Editing an antibody against a carboxypeptidase regulatory-like domain-containing protein

The target is a carboxypeptidase regulatory-like domain-containing protein from Bacteroidota.

Target sequence: MRKLILLITLISLLGTVQAQKQGIQGQVFWVSGDQMPILIPEKAITPQQGIVREVYIYNAATLKDATQQDGFFSEIQTTLVAKVLSSADGSFKVKLPEGKYSVFVKEDKGLFANLYDGNGCINCITVKPRKYSWITLAVDYQAAY

Starting antibody Fv, numbered sequentially along each chain: VH: QVQLQESGPGLVKPSETLSLTCTVSGFFVFLAHWHWVRQAPGKGLEWLGVIKQNGETTYNTPFTSRLTISVDTSKNQFSLKLSSVTAADTAVYYCAREREQYLDHWGQGTLVTVSS VL: EIVLTQSPDFQSVTPKEKVTITCRASQSDVYFLHWYQQKPDQSPKLLIKHNKNLASGIPSRFSGSGSGTDFTLTINSLEAEDAATYYCQQNYNDVFTFGQGTKLEIK

Predicted complex (target, then binder):
């Protein structure tokens, strides 16, 4: 009885601490070849399978802050603030302060990114107070669009 | 090949809601940002809004109270709802893809007429 | 909000001439400017991206230039097929705006 009450109390404290956490979470996907959406009337389209990759997170970087070749970046002039390895399903989660960040996937040819915002910020995401902001990372440099 | 196709009613009564869907083929909707742009007859292009890959939306200021853009990843579609329409909302409506700060693929457009 | 003002609104031009279209931004916060071509009864088509870069499949007679508040689309040696309406576009802070358009007709 007393050990169960202590365990319930400890779980409640952990839940309270987690409610104040903030950062980035998301999922890394591989996209290649002729992986097109298949609209089959009798079937639901399943989500893309995730992959294991290193995810590099920098303070917000624009196209002026990095050297680019074909979606691969080098010499990023802003600060690297985190590296995280995605899980087998591609998921990742990292605690970060409030702020604006650029998120890259480590590939053999360099750091990959394929989206920009209206200020030229590369794969940009804002971390808001007390929540995890979601980003989908598609590794698609071999896709035939 | 990436292709976008607008669909929805071509005639909408005043005060009702205009509802359009853009069907995307050859590309996954969760990999880009998606826009609605309209063009009244004989007029220029007017940007309505965007839904980002992460679901965040930004609407052109005149439309913030009337416009909703949403995405359905299971159907690979995104949609426009514009409430309380008037004759001034008569236009060709385009859906478009953005990845690199410009609209690189456009639908063919669909004319929506607001009339009694 | 950034207003883009194109000049001229309309121009009648002779084939093989050089045509210049300007786009002026109301603020210098424009990061990149893009140009679109729209022929009658067609969707707009991307022409120039990021101030000066030709979109895929666009002929080299088209060029873009400019920075800050003043941007230019140039057509060197105009072809009859270039008769269209041209729009500039920017997206500072994820808010898109288009210029009012420039219509080119062939004499």
């Amino acid at each position: 009885m007393r050990k169960l009450i202590l365990l319930i109390t400890l779980i409640s404290l952990l839940g309270t601490v987690q409610a104040q956490k903030q950062g980035i979470q998301g999922q890394v996907f591989w996209v290649s070849g002729d992986q097109m959406p298949i609209l089959i009337p009798e079937k639901a389209i399943t989500p893309q399978q995730g992959i294991v990759r290193e995810v590099y997170i920098y303070n917000a970087a624009t196209l002026k802050d990095a050297t680019q070749q074909d979606g691969f970046f080098s010499e990023i002039q802003t600060t690297l603030v985190a590296k995280v390895l995605s899980s087998a399903d591609g998921s990742f989660k990292v605690k970060l302060p409030e702020g604006k960040y650029s998120v890259f996937v480590k590939e053999d040819k360099g750091l990959f990114a394929n989206l920009y915002d209206g200020n030229g910020c590369i794969n940009c995401i804002t971390v808001k107070p007390r929540k995890y902001s979601w980003i989908t990372l598609a590794v698609d440099y071999q896709a035939a669009y | 090949q990436v292709q976008l196709q607008e669909s929805g009613p071509g005639l909408v009564k005043p005060s009702e809601t205009l509802s359009l869907t853009c069907t995307v083929s050859g590309f996954f909707v969760f990999l880009a940002h998606w826009h609605w742009v309209r063009q009244a007859p004989g007029k220029g292009l007017e940007w309505l809004g965007v839904i980002k890959q992460n679901g965040e939306t930004t609407y052109n200021t005149p439309f913030t109270s009337r416009l909703t853009i949403s995405v359905d990843t299971s159907k690979n579609q995104f949609s426009l709802k514009l409430s309380s329409v008037t004759a001034a909302d008569t236009a060709v409506y385009y859906c478009a893809r953005e990845r690199e700060q410009y609209l690189d693929h456009w639908g063919q457009g669909t004319l929506v007429t607001v009339s009694s | 909000e950034i207003v883009l003002t194109q000049s001229p609104d309309f121009q009648s031009v002779t084939p093989k001439e050089k045509v210049t279209i300007t786009c002026r931004a109301s603020q210098s916060d424009v990061y990149f400017l893009h140009w679109y071509q729209q022929k009658p009864d067609q969707s707009p088509k991307l022409l120039i991206k990021h101030n000066k870069n030709l979109a895929s499949g666009i002929p080299s007679r088209f060029s873009g230039s400019g920075s800050g508040t003043d941007f230019t689309l140039t057509i060197n040696s105009l072809e009859a097929e270039d008769a269209a309406t041209y729009y500039c576009q920017q997206n500072y802070n994820d808010v898109f705006t288009f210029g009012q358009g420039t219509k080119l007709e062939i004499k």

Every structure and outcome here is a computed prediction, with nothing measured in a lab.

1. Changing heavy Phe27 to Ile, Leu31 to Val, Gln53 to Leu and Arg99 to Ser would impair recognition of the target. True? Prediction: True, severely. In the starting design, which serves as the reference, heavy Phe27 rests against target Tyr145 and heavy Leu31 against target Ala138. Heavy Gln53 hydrogen-bonds to the backbone of target Thr136, and heavy Arg99 forms a salt bridge with target Asp140. The variant cannot be placed reliably, but smaller side chains and a lost charge may both contribute. The reference stays.

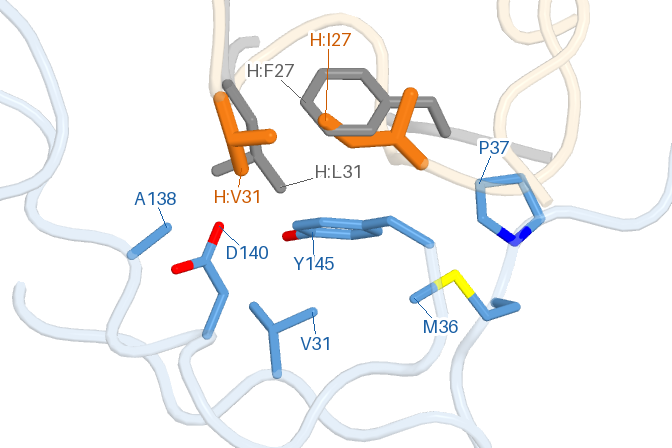
Heavy Leu31 to Val and Phe27 to Ile, with old side chains gray, new ones orange, and target residues including Ala138 and Tyr145 blue. The close-ups each come from a single predicted structure, whose polar contacts are dashed; only those that persist from model to model count as bonds in the text.

2. Where does a variant with heavy Gln101 to Tyr and light Tyr92 to Ser land relative to the reference? Prediction: Far below it. Heavy Gln101 originally lies against target Tyr116 and Asp117, and light Tyr92 against target Asn119. Both edits alter the shape presented to one target loop, though without a dependable model neither can be singled out. Both are dropped.

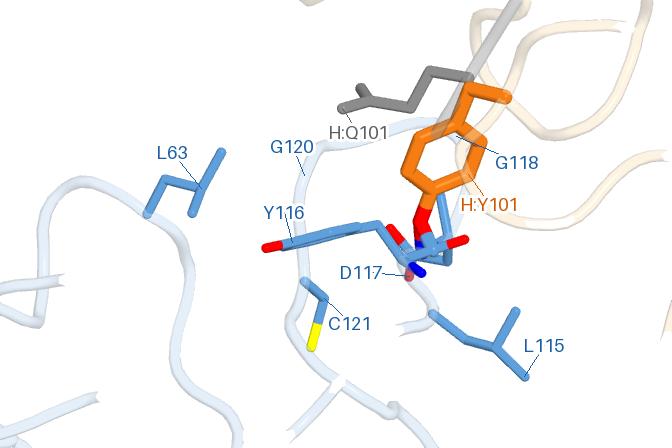
Heavy Gln101 to Tyr, shown with target Tyr116, Asp117 and Gly118.

3. True or false: heavy Gln53 to Leu with light Asp94 to His would cost some predicted binding? Prediction: True, modelled binding weakens. Light Asp94 sits near the like-charged target Asp117, but also hydrogen-bonds to the backbone of target Gly118. Removing that repulsion may not make up for disturbing polar contacts here and at heavy Gln53. The new contacts are uncertain, and neither edit is kept.

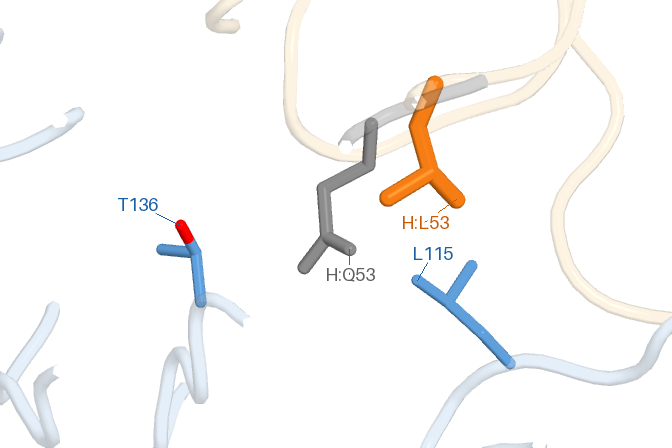
Heavy Gln53 to Leu beside target Leu115 and Thr136.

4. After heavy Gly26 to Val, Phe30 to Ser, Arg99 to Trp and Glu100 to Ile, how well is the antibody expected to bind? Prediction: Probably far less well. In the reference, heavy Gly26 grazes the target, heavy Phe30 meets target Thr136, and heavy Glu100 meets target Tyr116. Tryptophan cannot reproduce heavy Arg99's salt bridge, one possible cause among several, since no trustworthy arrangement emerges. The edits are discarded.

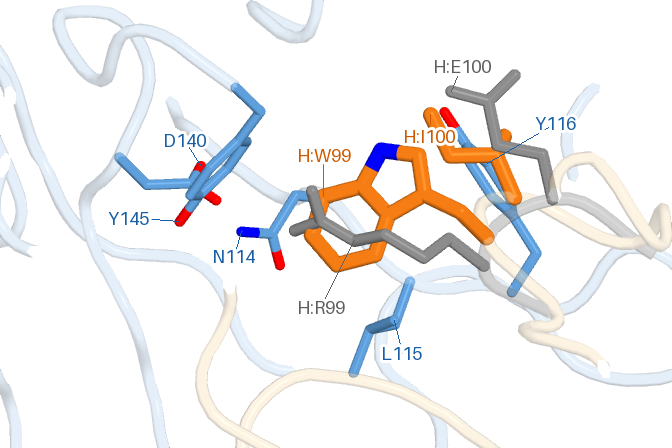
Heavy Arg99 to Trp and Glu100 to Ile, overlaid on the earlier design's pose near target Leu115, Tyr116 and Asp140.

5. How do heavy Phe27 to Lys and Arg99 to Ser rate as changes to binding? Prediction: Very harmful, most likely. Lysine puts a charge where an aromatic ring meets target Tyr145, and serine removes the positive partner of target Asp140. The variant's placement is unresolved, but another large loss involving heavy Arg99 suggests that it matters, although it is not changed alone. The reference holds.

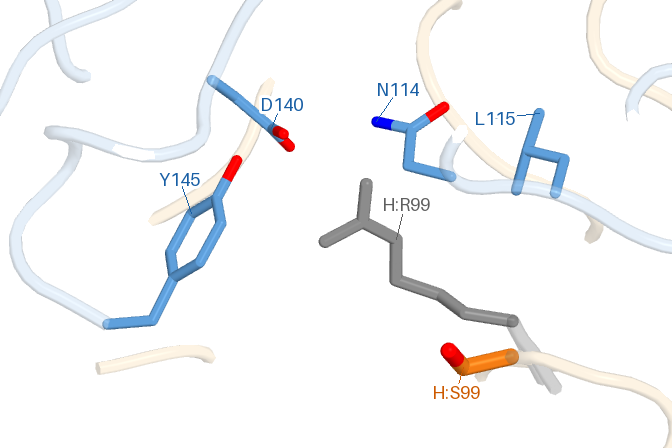
Heavy Arg99 to Ser, shown with target Leu115, Asp140 and Tyr145.

6. Heavy Phe28 to Trp and Gln101 to Tyr would impair recognition. True? Prediction: True, recognition suffers. Heavy Phe28 nestles against target Gln35, Met36 and Pro37, while heavy Gln101 adjoins target Tyr116. Both replacements are bulkier, so crowding is plausible, but there is no reliable structure to confirm it. Neither is carried forward.

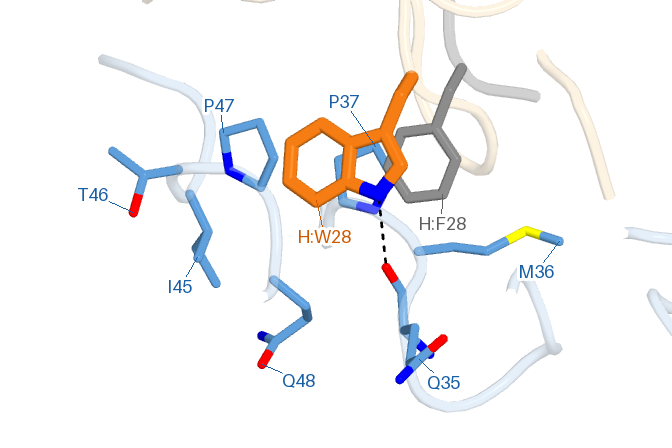
Heavy Phe28 to Trp, shown with target Gln35, Met36 and Pro37.

7. Where do heavy Phe30 to Gly, Ala32 to Ile and Glu56 to Phe, with light Tyr92 to Arg, leave the design? Prediction: Far below the reference. Beforehand, heavy Ala32 has no consistent target contact and heavy Glu56 only brushes target Lys128. The other edits remove rings lying against target Thr136 and Asn119, and glycine may also loosen the first heavy-chain loop. With the new complex uncertain, the cause remains open. The reference stays.

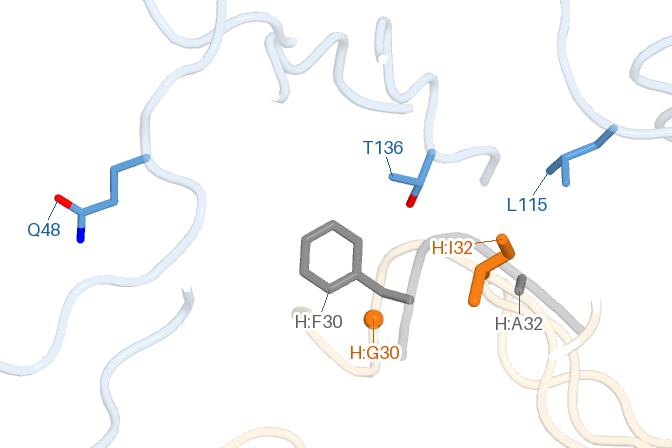
Heavy Phe30 to Gly and Ala32 to Ile, shown with target Gln48, Leu115 and Thr136.

8. True or false: heavy Gln53 to Met with light Tyr31 to His would reduce computed binding? Prediction: True, some is lost. Light Tyr31 hydrogen-bonds to target Thr62 and lies against target Lys64, Asn119 and Gly120. The shorter histidine may not span these loops, and methionine lacks heavy Gln53's amide. These are inferences, as the variant has no convincing placement. Both edits are dropped.

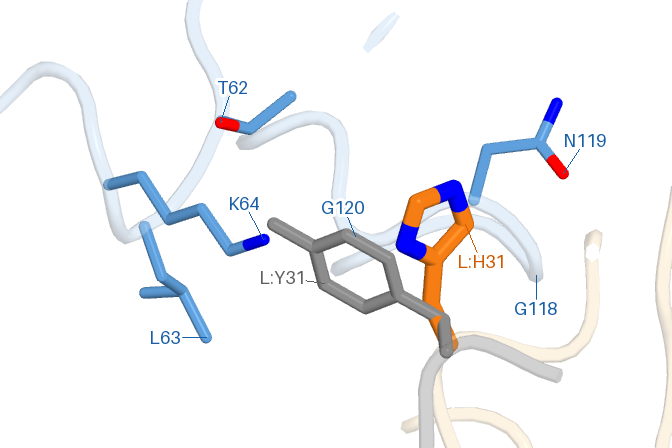
Light Tyr31 to His among target Thr62, Lys64, Asn119 and Gly120.

9. After heavy Phe30 to Ile and light Tyr92 to Lys, how well is the antibody expected to bind? Prediction: Probably far better. Heavy Ile30 keeps the contact with target Thr136 and adds target Thr46, while heavy Thr73 gains a backbone-to-backbone hydrogen bond with target Ile45. Light Lys92 only skims target Gly118 and Asn119, whereas tyrosine rests against the latter. The compact isoleucine may let the heavy chain settle closer, though the credit belongs to the pair. This variant becomes the reference.

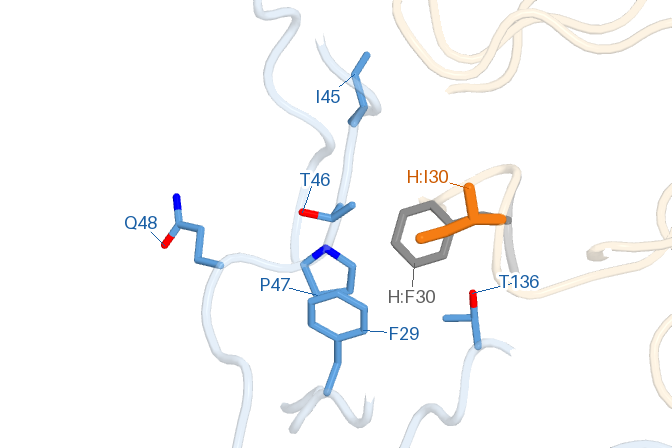
Heavy Phe30 to Ile, shown with target Ile45, Thr46 and Thr136.

10. How do heavy Ile30 to Thr and Gln101 to Ile rate as changes to binding? Prediction: Neutral, most likely. Heavy Thr30 loses firm contact with target Thr46 and Thr136. Heavy Ile101 still meets target Tyr116 and adds target Gly120, but gives up a hydrogen bond to target Asp117's backbone. New hydrogen bonds from heavy His33 and light Asn91 to the same loop's backbone may compensate. The reference is unchanged.

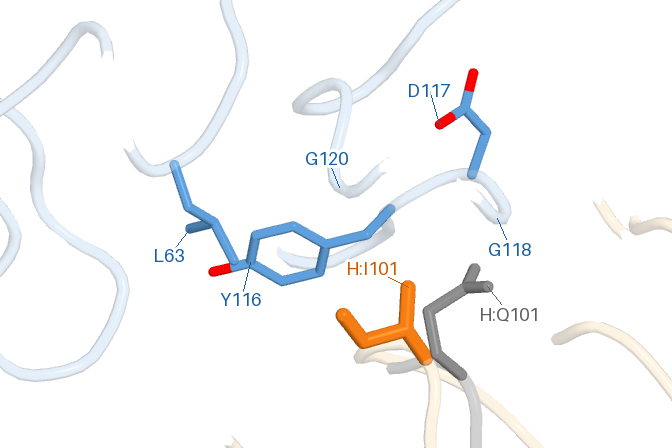
Heavy Gln101 to Ile beside target Tyr116, Asp117 and Gly120.

11. Heavy Phe28 to Leu and Glu56 to Asp, with light Phe32 to Tyr and Ala55 to Leu, would impair recognition. True? Prediction: True, recognition declines. The antibody shifts, and heavy Leu28 meets target Phe29 and Gln48 instead of the patch around target Pro37 and Ile45. The shorter heavy Asp56 loses the reference's salt bridge to target Lys128, and heavy Thr73 loses its backbone bond, which together may explain the decline. Light Tyr32 keeps the contact with target Leu63, while light position 55 still has no steady partner. The edits are not kept.

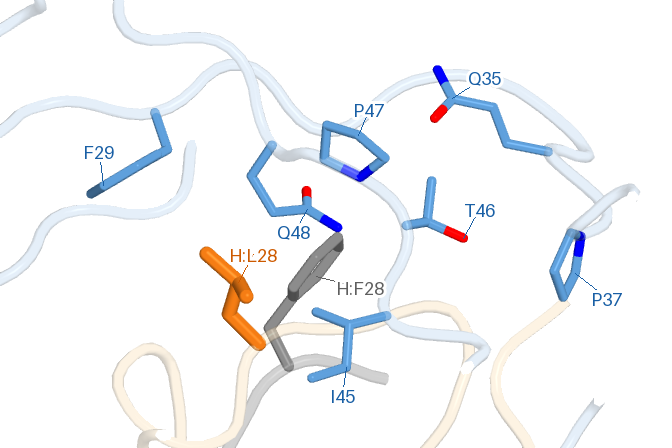
Heavy Phe28 to Leu, shown with target Phe29, Pro37, Ile45 and Gln48.

12. Where does a variant with light Val30 to Ile and Phe96 to Trp land relative to the reference? Prediction: Above it. Neither position consistently touches the target before or after, so direct contacts do not explain the gain. Light Tyr31, however, gains hydrogen bonds to the backbone of target Leu63 and Lys64, suggesting that the larger side chains help position it. This variant becomes the reference.

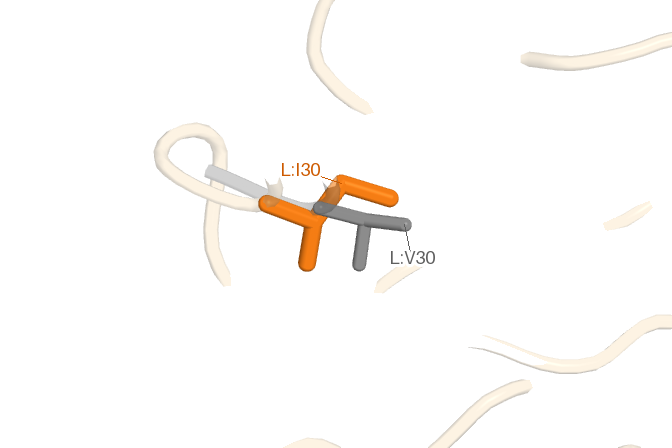
Light Val30 to Ile, with no target residue near enough to draw.

13. True or false: heavy Gln53 to Arg and Glu98 to Met, with light Lys92 to Leu and Asp94 to Gln, would cost some predicted binding? Prediction: True, a great deal. Heavy Arg53 keeps glutamine's contacts and adds a hydrogen bond to target Asn123, while heavy Met98 and light Leu92 remain marginal. Light Gln94 removes the repulsion with target Asp117 and bonds to target Asn119 instead of Gly118. These local changes hardly explain the result. The cost may lie elsewhere, as heavy Gln101 loses its packing against target Tyr116 and light Tyr31 its hold on target Leu63. The reference stays.

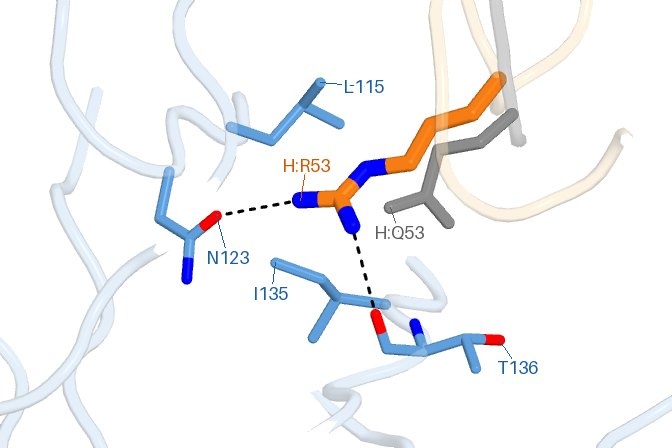
Heavy Gln53 to Arg among target Leu115, Asn123, Ile135 and Thr136.

14. After heavy Phe28 to Leu and Glu98 to His, with light Phe32 to Tyr and Lys52 to Ser, how well is the antibody expected to bind? Prediction: Probably better. Where glutamate makes only glancing contact, heavy His98 lies against target Leu115 and hydrogen-bonds to target Tyr116's backbone. The antibody shifts, moving heavy Leu28 off the target Pro37 patch and onto target Phe29 and Gln48. Light Tyr32 still meets target Leu63, and light position 52 remains without a steady contact. Heavy Leu28 and light Tyr32 also appear in the weaker variant of trial 11, so the accompanying changes seem to decide the outcome. All four edits are kept.

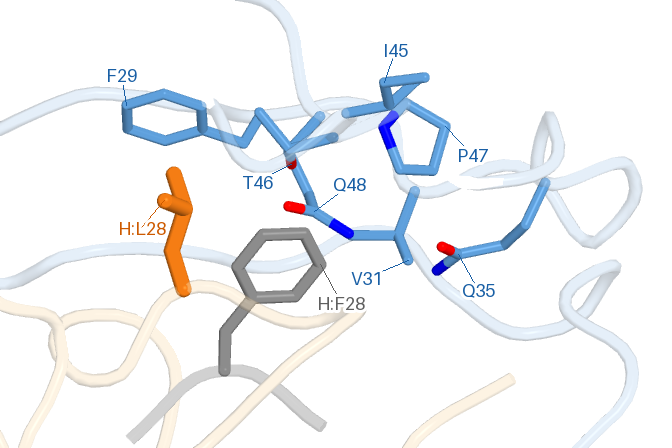
Heavy Phe28 to Leu, shown with target Phe29, Val31 and Gln48.

The best design comes from trial 14 and is predicted to bind far better than the start. It carries heavy Phe28 to Leu, Phe30 to Ile and Glu98 to His, plus light Val30 to Ile, Phe32 to Tyr, Lys52 to Ser, Tyr92 to Lys and Phe96 to Trp.

Final design: VH: QVQLQESGPGLVKPSETLSLTCTVSGFLVILAHWHWVRQAPGKGLEWLGVIKQNGETTYNTPFTSRLTISVDTSKNQFSLKLSSVTAADTAVYYCARHREQYLDHWGQGTLVTVSS VL: EIVLTQSPDFQSVTPKEKVTITCRASQSDIYYLHWYQQKPDQSPKLLIKHNSNLASGIPSRFSGSGSGTDFTLTINSLEAEDAATYYCQQNKNDVWTFGQGTKLEIK

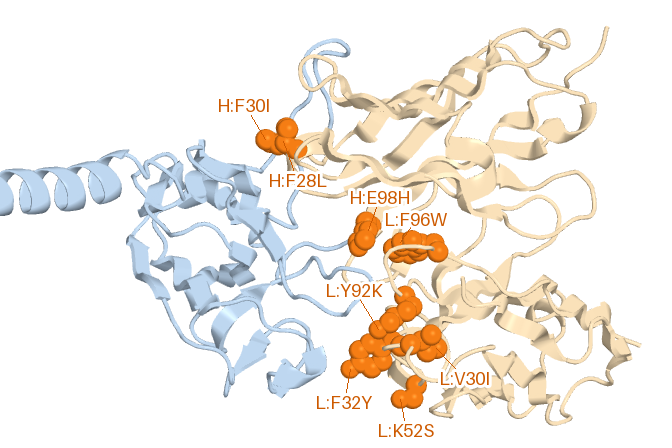
The final complex, with the target pale blue, the antibody pale orange, and side chains that differ from the start as orange spheres.

The predictions favor a hydrophobic first heavy-chain loop. Aliphatic heavy Leu28, Ile30 and Leu31 gather around target Phe29, and aromatic heavy Phe27 meets target Val31 and Tyr145. Along the target loop from Asn114 to Gly120, they favor polar residues that combine close fit with bonds to its backbone, notably heavy His98, Glu100 and Gln101. They also favor positive heavy Arg99 opposite target Asp140, the amide of heavy Gln53 at target Thr136, and aromatic light Tyr31 and Tyr32 against target Leu63, perhaps supported by larger hydrophobic residues at light positions 30 and 96.

The predictions argue against replacing heavy Arg99 or Gln53, and against tyrosine at heavy position 101 or glycine or serine at heavy position 30. Even light Asp94, despite its like-charged neighbor, is replaced only in variants that fare worse. Because every trial combines edits, each of these single-position preferences remains an inference.